The target is protein GrpE from a Clostridiales bacterium.

Target sequence: MRENLEKNCCNDKLIEDIEKADRNLTDEEVDEKGITDEEINDKEEPHKELNSKDTVDEDKEGKDSAKDEVSVLQEQLIKAQEERDEYLSMAQRLQAEFDNYRKRNRSAVSEAYEVAALETVEKFLPVLDNLQRALESSKDNDSPQVQAICKGVEMVVKQFNDILEKMGIEEIDALGQPFDPMYHDAVMQVEAENEEQKNKVVEVLLKGYKTEDRVIRYSMVKVAN

Starting nanobody, numbered sequentially along the chain: QVQLQESGGGLVQPGGSLRLSCIASGRDINLDYMGWFRQVPGKERTFVSGIEWDTGDPYYVNSVKGRFTISRDRAKNTVYLQMNSLKPEDTAVYYCAALSLLAGRLYWGQGTQVTVSS

Predicted starting complex, target first:
Amino acid sequence: MRENLEKNCCNDKLIEDIEKADRNLTDEEVDEKGITDEEINDKEEPHKELNSKDTVDEDKEGKDSAKDEVSVLQEQLIKAQEERDEYLSMAQRLQAEFDNYRKRNRSAVSEAYEVAALETVEKFLPVLDNLQRALESSKDNDSPQVQAICKGVEMVVKQFNDILEKMGIEEIDALGQPFDPMYHDAVMQVEAENEEQKNKVVEVLLKGYKTEDRVIRYSMVKVAN
Amino acid sequence: QVQLQESGGGLVQPGGSLRLSCIASGRDINLDYMGWFRQVPGKERTFVSGIEWDTGDPYYVNSVKGRFTISRDRAKNTVYLQMNSLKPEDTAVYYCAALSLLAGRLYWGQGTQVTVSS
Repeated sequence: MRENLEKNCCNDKLIEDIEKADRNLTDEEVDEKGITDEEINDKEEPHKELNSKDTVDEDKEGKDSAKDEVSVLQEQLIKAQEERDEYLSMAQRLQAEFDNYRKRNRSAVSEAYEVAALETVEKFLPVLDNLQRALESSKDNDSPQVQAICKGVEMVVKQFNDILEKMGIEEIDALGQPFDPMYHDAVMQVEAENEEQKNKVVEVLLKGYKTEDRVIRYSMVKVAN
Repeated sequence: QVQLQESGGGLVQPGGSLRLSCIASGRDINLDYMGWFRQVPGKERTFVSGIEWDTGDPYYVNSVKGRFTISRDRAKNTVYLQMNSLKPEDTAVYYCAALSLLAGRLYWGQGTQVTVSS
């Protein structure tokens, strides 16, 4: 299941973005030159016939002719080495740029999965709310049948809370606390009974939930004013 | 699931009156609270008035007590805010809000502008 999501959603998009970026890389990267000390590999012009050295004229023309042939081969070697070094440098640069691009996209994908998981949890929070409400409405009923059902519901609520805890999700502390708009939505305001109650949460209508980094759902509260 | 549509905003002189309406529509509407919030540009949205849906018990922020009256029509899924003796400081975008405990959601309208100026 995780494997399919990576394949269908993120990998295809990532590959397309990389191919687009590669096509948008300028041809100036071809001009990027690494320095090289490679002397051995030469690159000869294929149309040059260098085997016309059947005799070495040991007087001035012979030496000058041999020096000219050596100079041409040295120039071709340097050019070939420069071209190889350019290709190597381009390859290394492209690999580094691709690796950096890949790192950024992996982080974005991981964050997208985390966000999607928290959004999914938020959609299930009303199920938890309703189970808790059913328990509260039934806790004073002494019927053996009702108590047996409530025990089963309590176990489901515990399982739900255990899952939230394993995901790093905790209930926002709201009742009796100062109102904090970072964590609470004030749905209603009531008159404070005293100065100590002012700006405090006097009732939690819906429980809020958060992780260390994100609020999944604000607490819906009544605030004394 | 629930969509809120406000109406009744506008421009009025100080001391004037406006009546805001908000109708809730959608499938399987369950409402426990409805109310009104307002937002002045650059400031956070603040509570103005709310009503418990079943009992009709109204709530008001101190600055509007005696001037604003909230009411509801359960058959029409509509909440009203009668705003009397309007002051320039009442100028804001007014948002309708509805809380459904069964759905575990607070729904918001799109807002309606109320402007009180000379």

All structures and binding outcomes here are model predictions, and experiments might show something different.

## Variant 1

The starting nanobody, the first parent, receives G to F at position 50 in CDR2 and L to P at position 101 in CDR3. The variant is expected to be a much weaker binder, and it cannot be placed reliably on the target. In the parent, G50 grazes target M188, while L101 rests against target L205 and L206 and hydrogen-bonds through its backbone to target R133. A phenyl ring may crowd position 50, and proline may distort CDR3. Either could be responsible, and neither edit is kept.

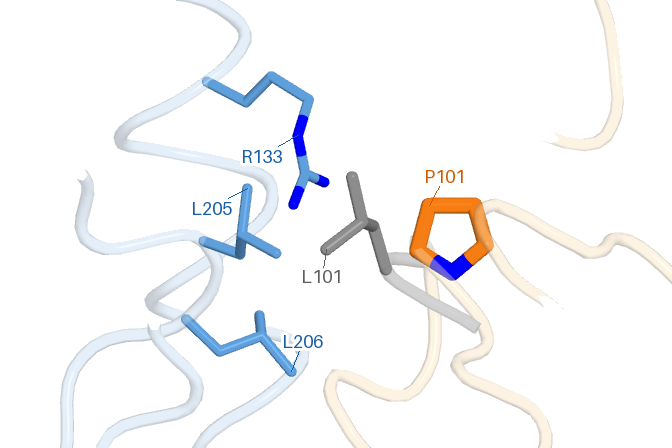
L to P at position 101, overlaid on the parent's pose near target R133, L205 and L206, with the old side chain gray, the new one orange and target residues blue. The close-ups each come from a single predicted structure, whose polar contacts are dashed; the text follows the consensus of the predictions, so the two can differ.

## Variant 2

Two CDR3 edits, L to F at position 102 and A to Q at position 103, give what is expected to be a stronger binder. F102 preserves the backbone hydrogen bond to target N130 and adds side-chain contact with it, while Q103, like the alanine, only brushes target P126. The bond between binder L101 and target R133 disappears. The broad ring lying against a helix residue plausibly helps, although its effect cannot be separated from that of Q103. This variant becomes the parent.

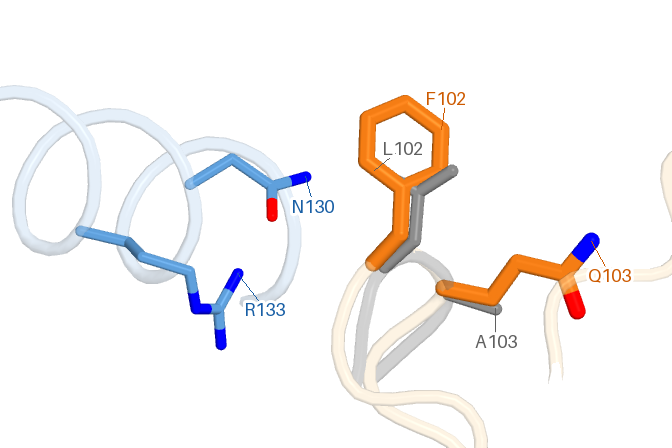
L to F at position 102 and A to Q at position 103, with target N130 and R133.

## Variant 3

With L to W at position 99 and L to I at position 101, both in CDR3, the nanobody is expected to bind much more weakly. No dependable model of the complex emerges. The parent's leucines cover a hydrophobic patch, L99 meeting target V187 and L205, and L101 meeting target L205 and L206. Both replacements are hydrophobic too, so the bulk of tryptophan or the branching of isoleucine may fit poorly. The parent stays.

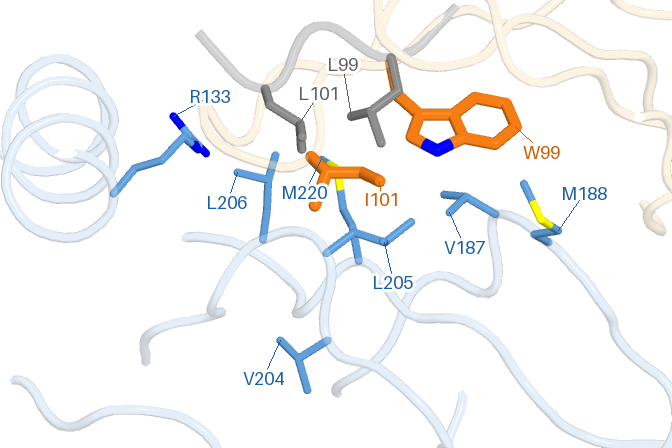
L to W at position 99 and L to I at position 101, overlaid on the parent's pose near target R133, V187, L205, L206 and M220.

## Variant 4

The edits are Y to R at position 59 in CDR2 and G to V at position 104 in CDR3. A much weaker binder is expected, with an uncertain placement. The parent's Y59 lies against target M188 and V190, nonpolar side chains that probably suit a ring better than a charge. Binder G104 sits at the fringe of target P126, L206 and R217, where there may be little room for valine. Both edits are dropped.

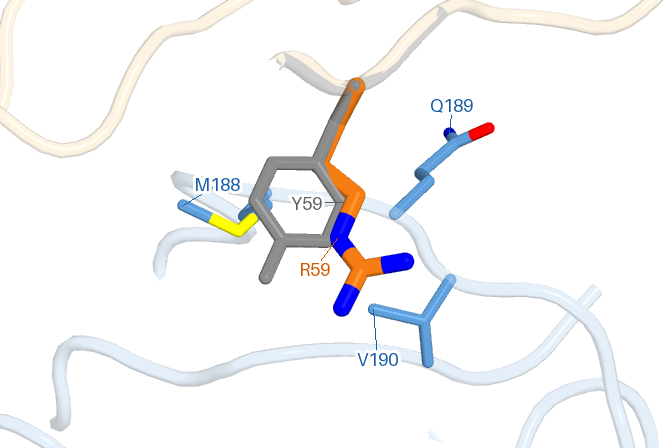
Y to R at position 59, overlaid on the parent's pose near target M188, Q189 and V190.

## Variant 5

This variant carries I to L at position 29 in CDR1 and D to K at position 57 in CDR2, and is expected to be a stronger binder. Neither position contacts the target consistently, before or after, but binder L101 regains its backbone hydrogen bond to target R133. An indirect effect of loop shape or charge is possible, though the contacts do not establish one. Both edits pass into the new parent.

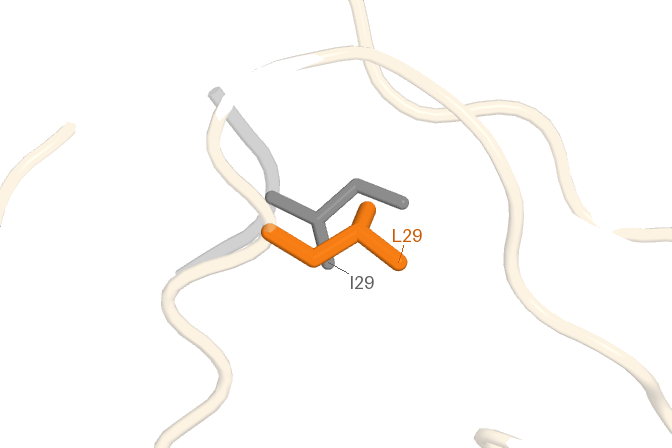
I to L at position 29, with no target residue close enough to draw.

## Variant 6

After D to G at position 28 and L to I at position 31, both in CDR1, the nanobody is expected to bind about as well as the parent. Old and new residues alike make no lasting contact with the target, which may explain the tolerance. Binder K65 gains some close contact with target E191, to no evident benefit. The parent is retained.

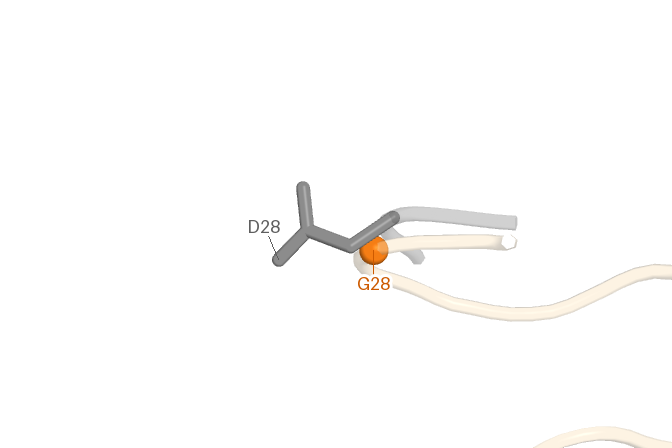
D to G at position 28, with no target residue within drawing range.

## Variant 7

Combining I to L at position 51 in CDR2 with L to V at position 101 gives an expected weaker binder. Position 51 just grazes target M188 in either form. The shorter V101 touches target R133 and L206, but loses target L205 and the backbone hydrogen bond. Elsewhere, binder D32 forms a salt bridge with target R133, and binder L99 and L106 reach target M220 and V187, respectively. These gains apparently fail to make up for the poorer fit at position 101, and the edits are discarded.

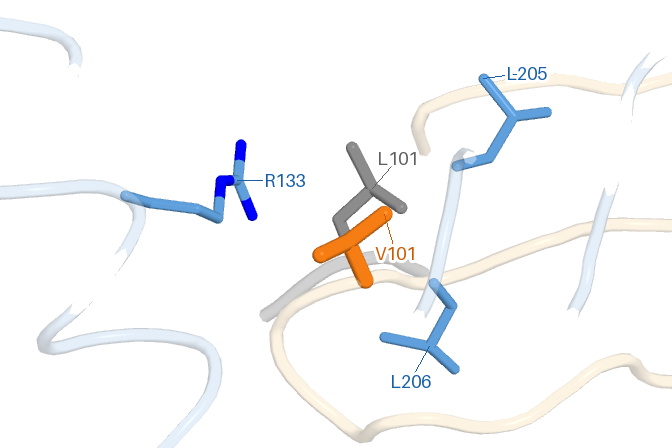
L to V at position 101, with target R133, L205 and L206.

## Variant 8

Here the edits are Y to H at position 59 and F to Q at position 102, and the result is expected to be a weaker binder. H59 still meets target M188 and V190, though with a smaller, more polar ring. Q102 keeps the backbone hydrogen bond to target N130 but loses the side-chain contact, while binder L106 picks up target V187. The decline fits a useful role for F102, although histidine may share the blame. The parent is unchanged.

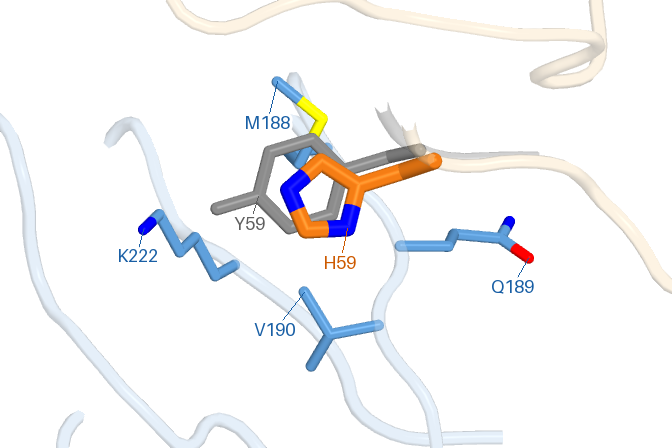
Y to H at position 59, with target M188, Q189, V190 and K222.

## Variant 9

Y to M at position 59 and L to M at position 99 are expected to make a much weaker binder. M59 holds on to target M188 but no longer reaches target V190, and M99 meets target V187 and L205 as leucine does. Flexible methionines may fill these sites less snugly, but the contacts only partly explain so large a drop. Neither edit is carried forward.

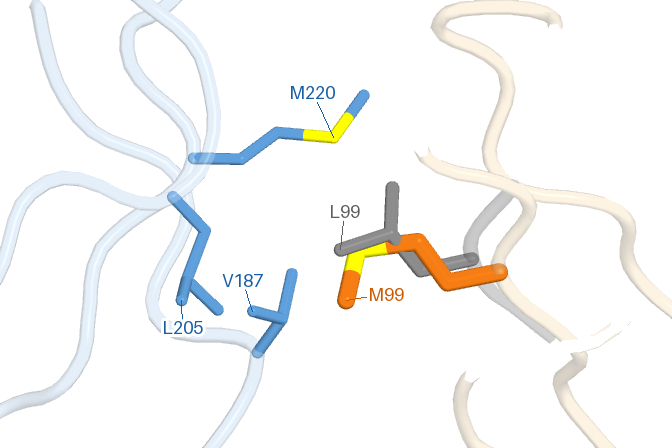
L to M at position 99, with target V187, L205 and M220.

## Variant 10

The parent receives N to T at position 30 in CDR1 and P to T at position 58 in CDR2. A stronger binder is expected. Neither site has a persistent target contact in either design, although binder L106 in CDR3 now rests against target V187. Removing the proline might let the neighboring Y59 settle differently, but the cause remains unclear. This variant takes over as the parent.

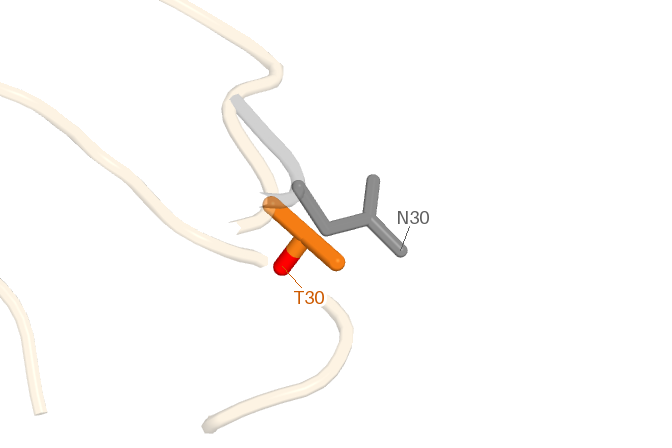
N to T at position 30, too far from the target for any of its residues to be drawn.

## Variant 11

With L to W at position 101 and F to N at position 102, a much weaker binder is expected. The model finds no trustworthy arrangement of the two proteins. In the parent, this pair makes backbone hydrogen bonds to target R133 and N130, with side chains against target L205, L206 and N130. Tryptophan may be too large for the leucine's site, and asparagine lacks the broad face of phenylalanine. The parent stands.

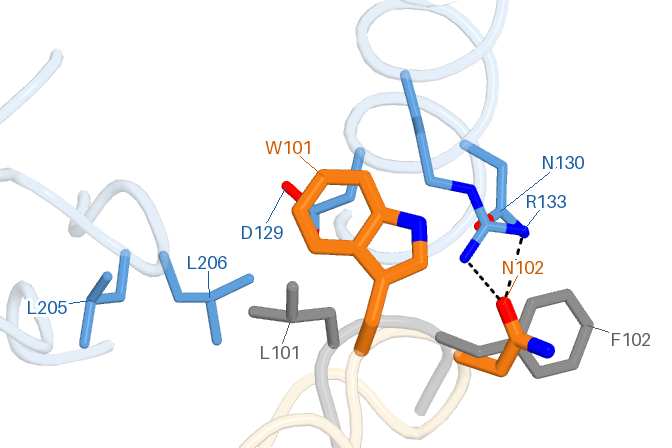
L to W at position 101 and F to N at position 102, with target D129, N130, R133, L205 and L206.

## Variant 12

Y to R at position 59, paired with G to F at position 104, is expected to yield a much weaker binder. Its position on the target is unresolved. In this parent, Y59 hydrogen-bonds to target K222 as well as covering target M188 and V190, so arginine could bring like charges together. Phenylalanine may also clash where binder G104 skirts target P126, D129, L206 and R217. As in variant 4, the two positions change together and their effects cannot be separated. Both edits are dropped.

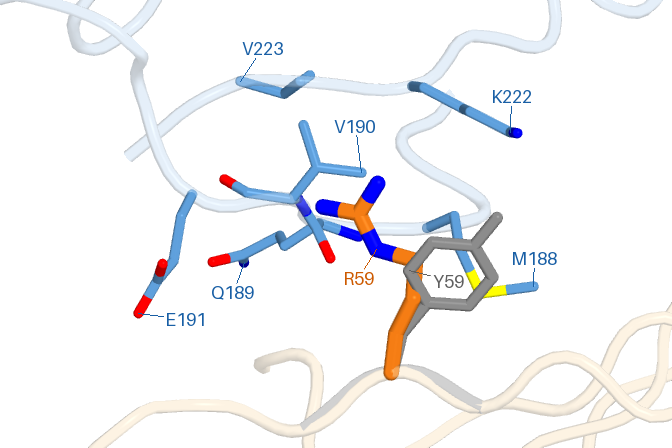
Y to R at position 59, overlaid on the parent's pose near target M188, V190, E191 and K222.

## Variant 13

The variant with L to F at position 99 and L to Q at position 101 is expected to be a weaker binder. F99 keeps target V187, L205 and M220 and adds L206. Q101 touches target R133 and hydrogen-bonds to the backbone of target L205, but gives up the bond to R133 and the nonpolar contacts with L205 and L206. Binder framework residue F37 also loses target V187. The new polar bond seems a poor exchange for leucine's fit, though F99 may contribute to the decline. The parent is kept.

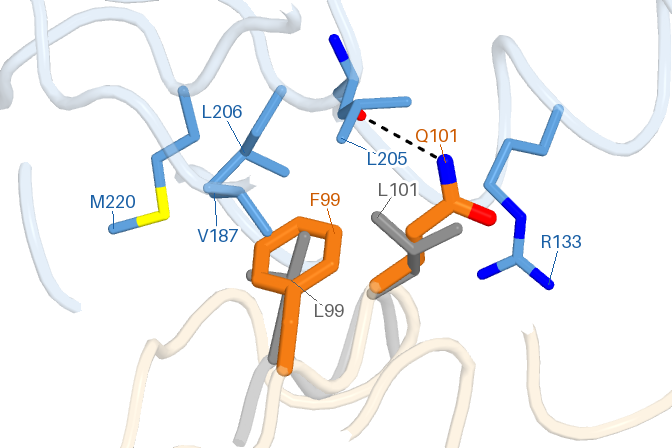
L to F at position 99 and L to Q at position 101, with target R133, V187, L205, L206 and M220.

## Variant 14

The edits are Y to N at position 33 in CDR1 and L to M at position 106 in CDR3, and the expectation is a weaker binder. Y33 spans target M188, L205 and K222, whereas the smaller N33 reaches only M188. L106 meets target D185, V187 and M220, whereas M106 retains only V187. Reduced coverage of the target's strands at either site could account for the result. Neither edit is adopted.

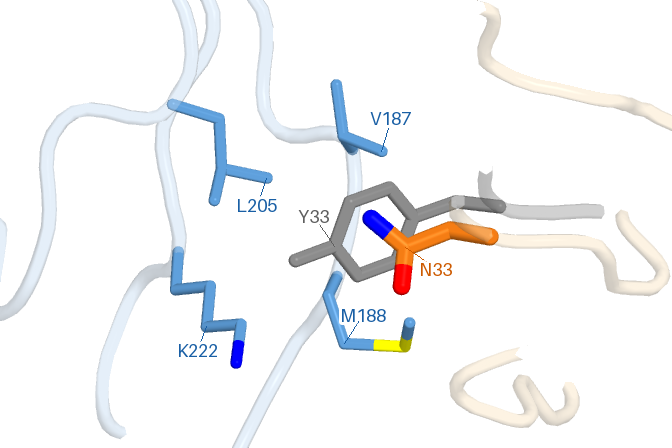
Y to N at position 33, with target V187, M188, L205 and K222.

## Final design

Variant 10 is the best design and is expected to be a much stronger binder than the starting nanobody, with a confidently modelled interface. It carries L29, T30, K57, T58, F102 and Q103.

Final sequence: QVQLQESGGGLVQPGGSLRLSCIASGRDLTLDYMGWFRQVPGKERTFVSGIEWDTGKTYYVNSVKGRFTISRDRAKNTVYLQMNSLKPEDTAVYYCAALSLFQGRLYWGQGTQVTVSS

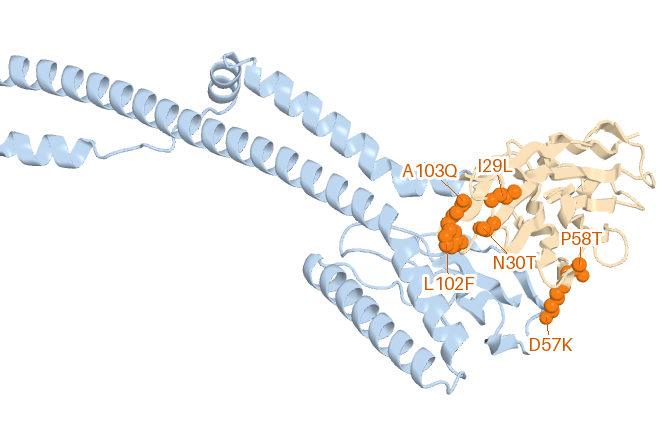
The final complex, with the target pale blue, the binder pale orange and side chains that differ from the start as orange spheres.

The predictions favor a binder that covers the target's nonpolar V187, M188, V190, L205, L206 and M220 with closely fitting side chains. Binder Y33, F37, F47 and Y59 supply aromatic surface, and L99, L101 and L106 supply leucines. On the target's helix, the favored CDR3 makes backbone hydrogen bonds to N130 and R133, with binder F102 lying against N130. Target K222 pairs with binder E52 and Y59, and target E191 with binder K65, although E52, K65, F37 and F47 are never varied.

The predictions argue against replacing binder Y59, L99 or L101, even with other hydrophobic residues, and against enlarging G50 or G104, shrinking Y33, swapping L106 for methionine or making position 102 polar. Because every edit comes in a pair, these cautions are inferences. The predicted gains come from the CDR3 pair that adds a ring against target N130, and from CDR1 and CDR2 edits outside the direct contacts, all of which leave the central side chains in place.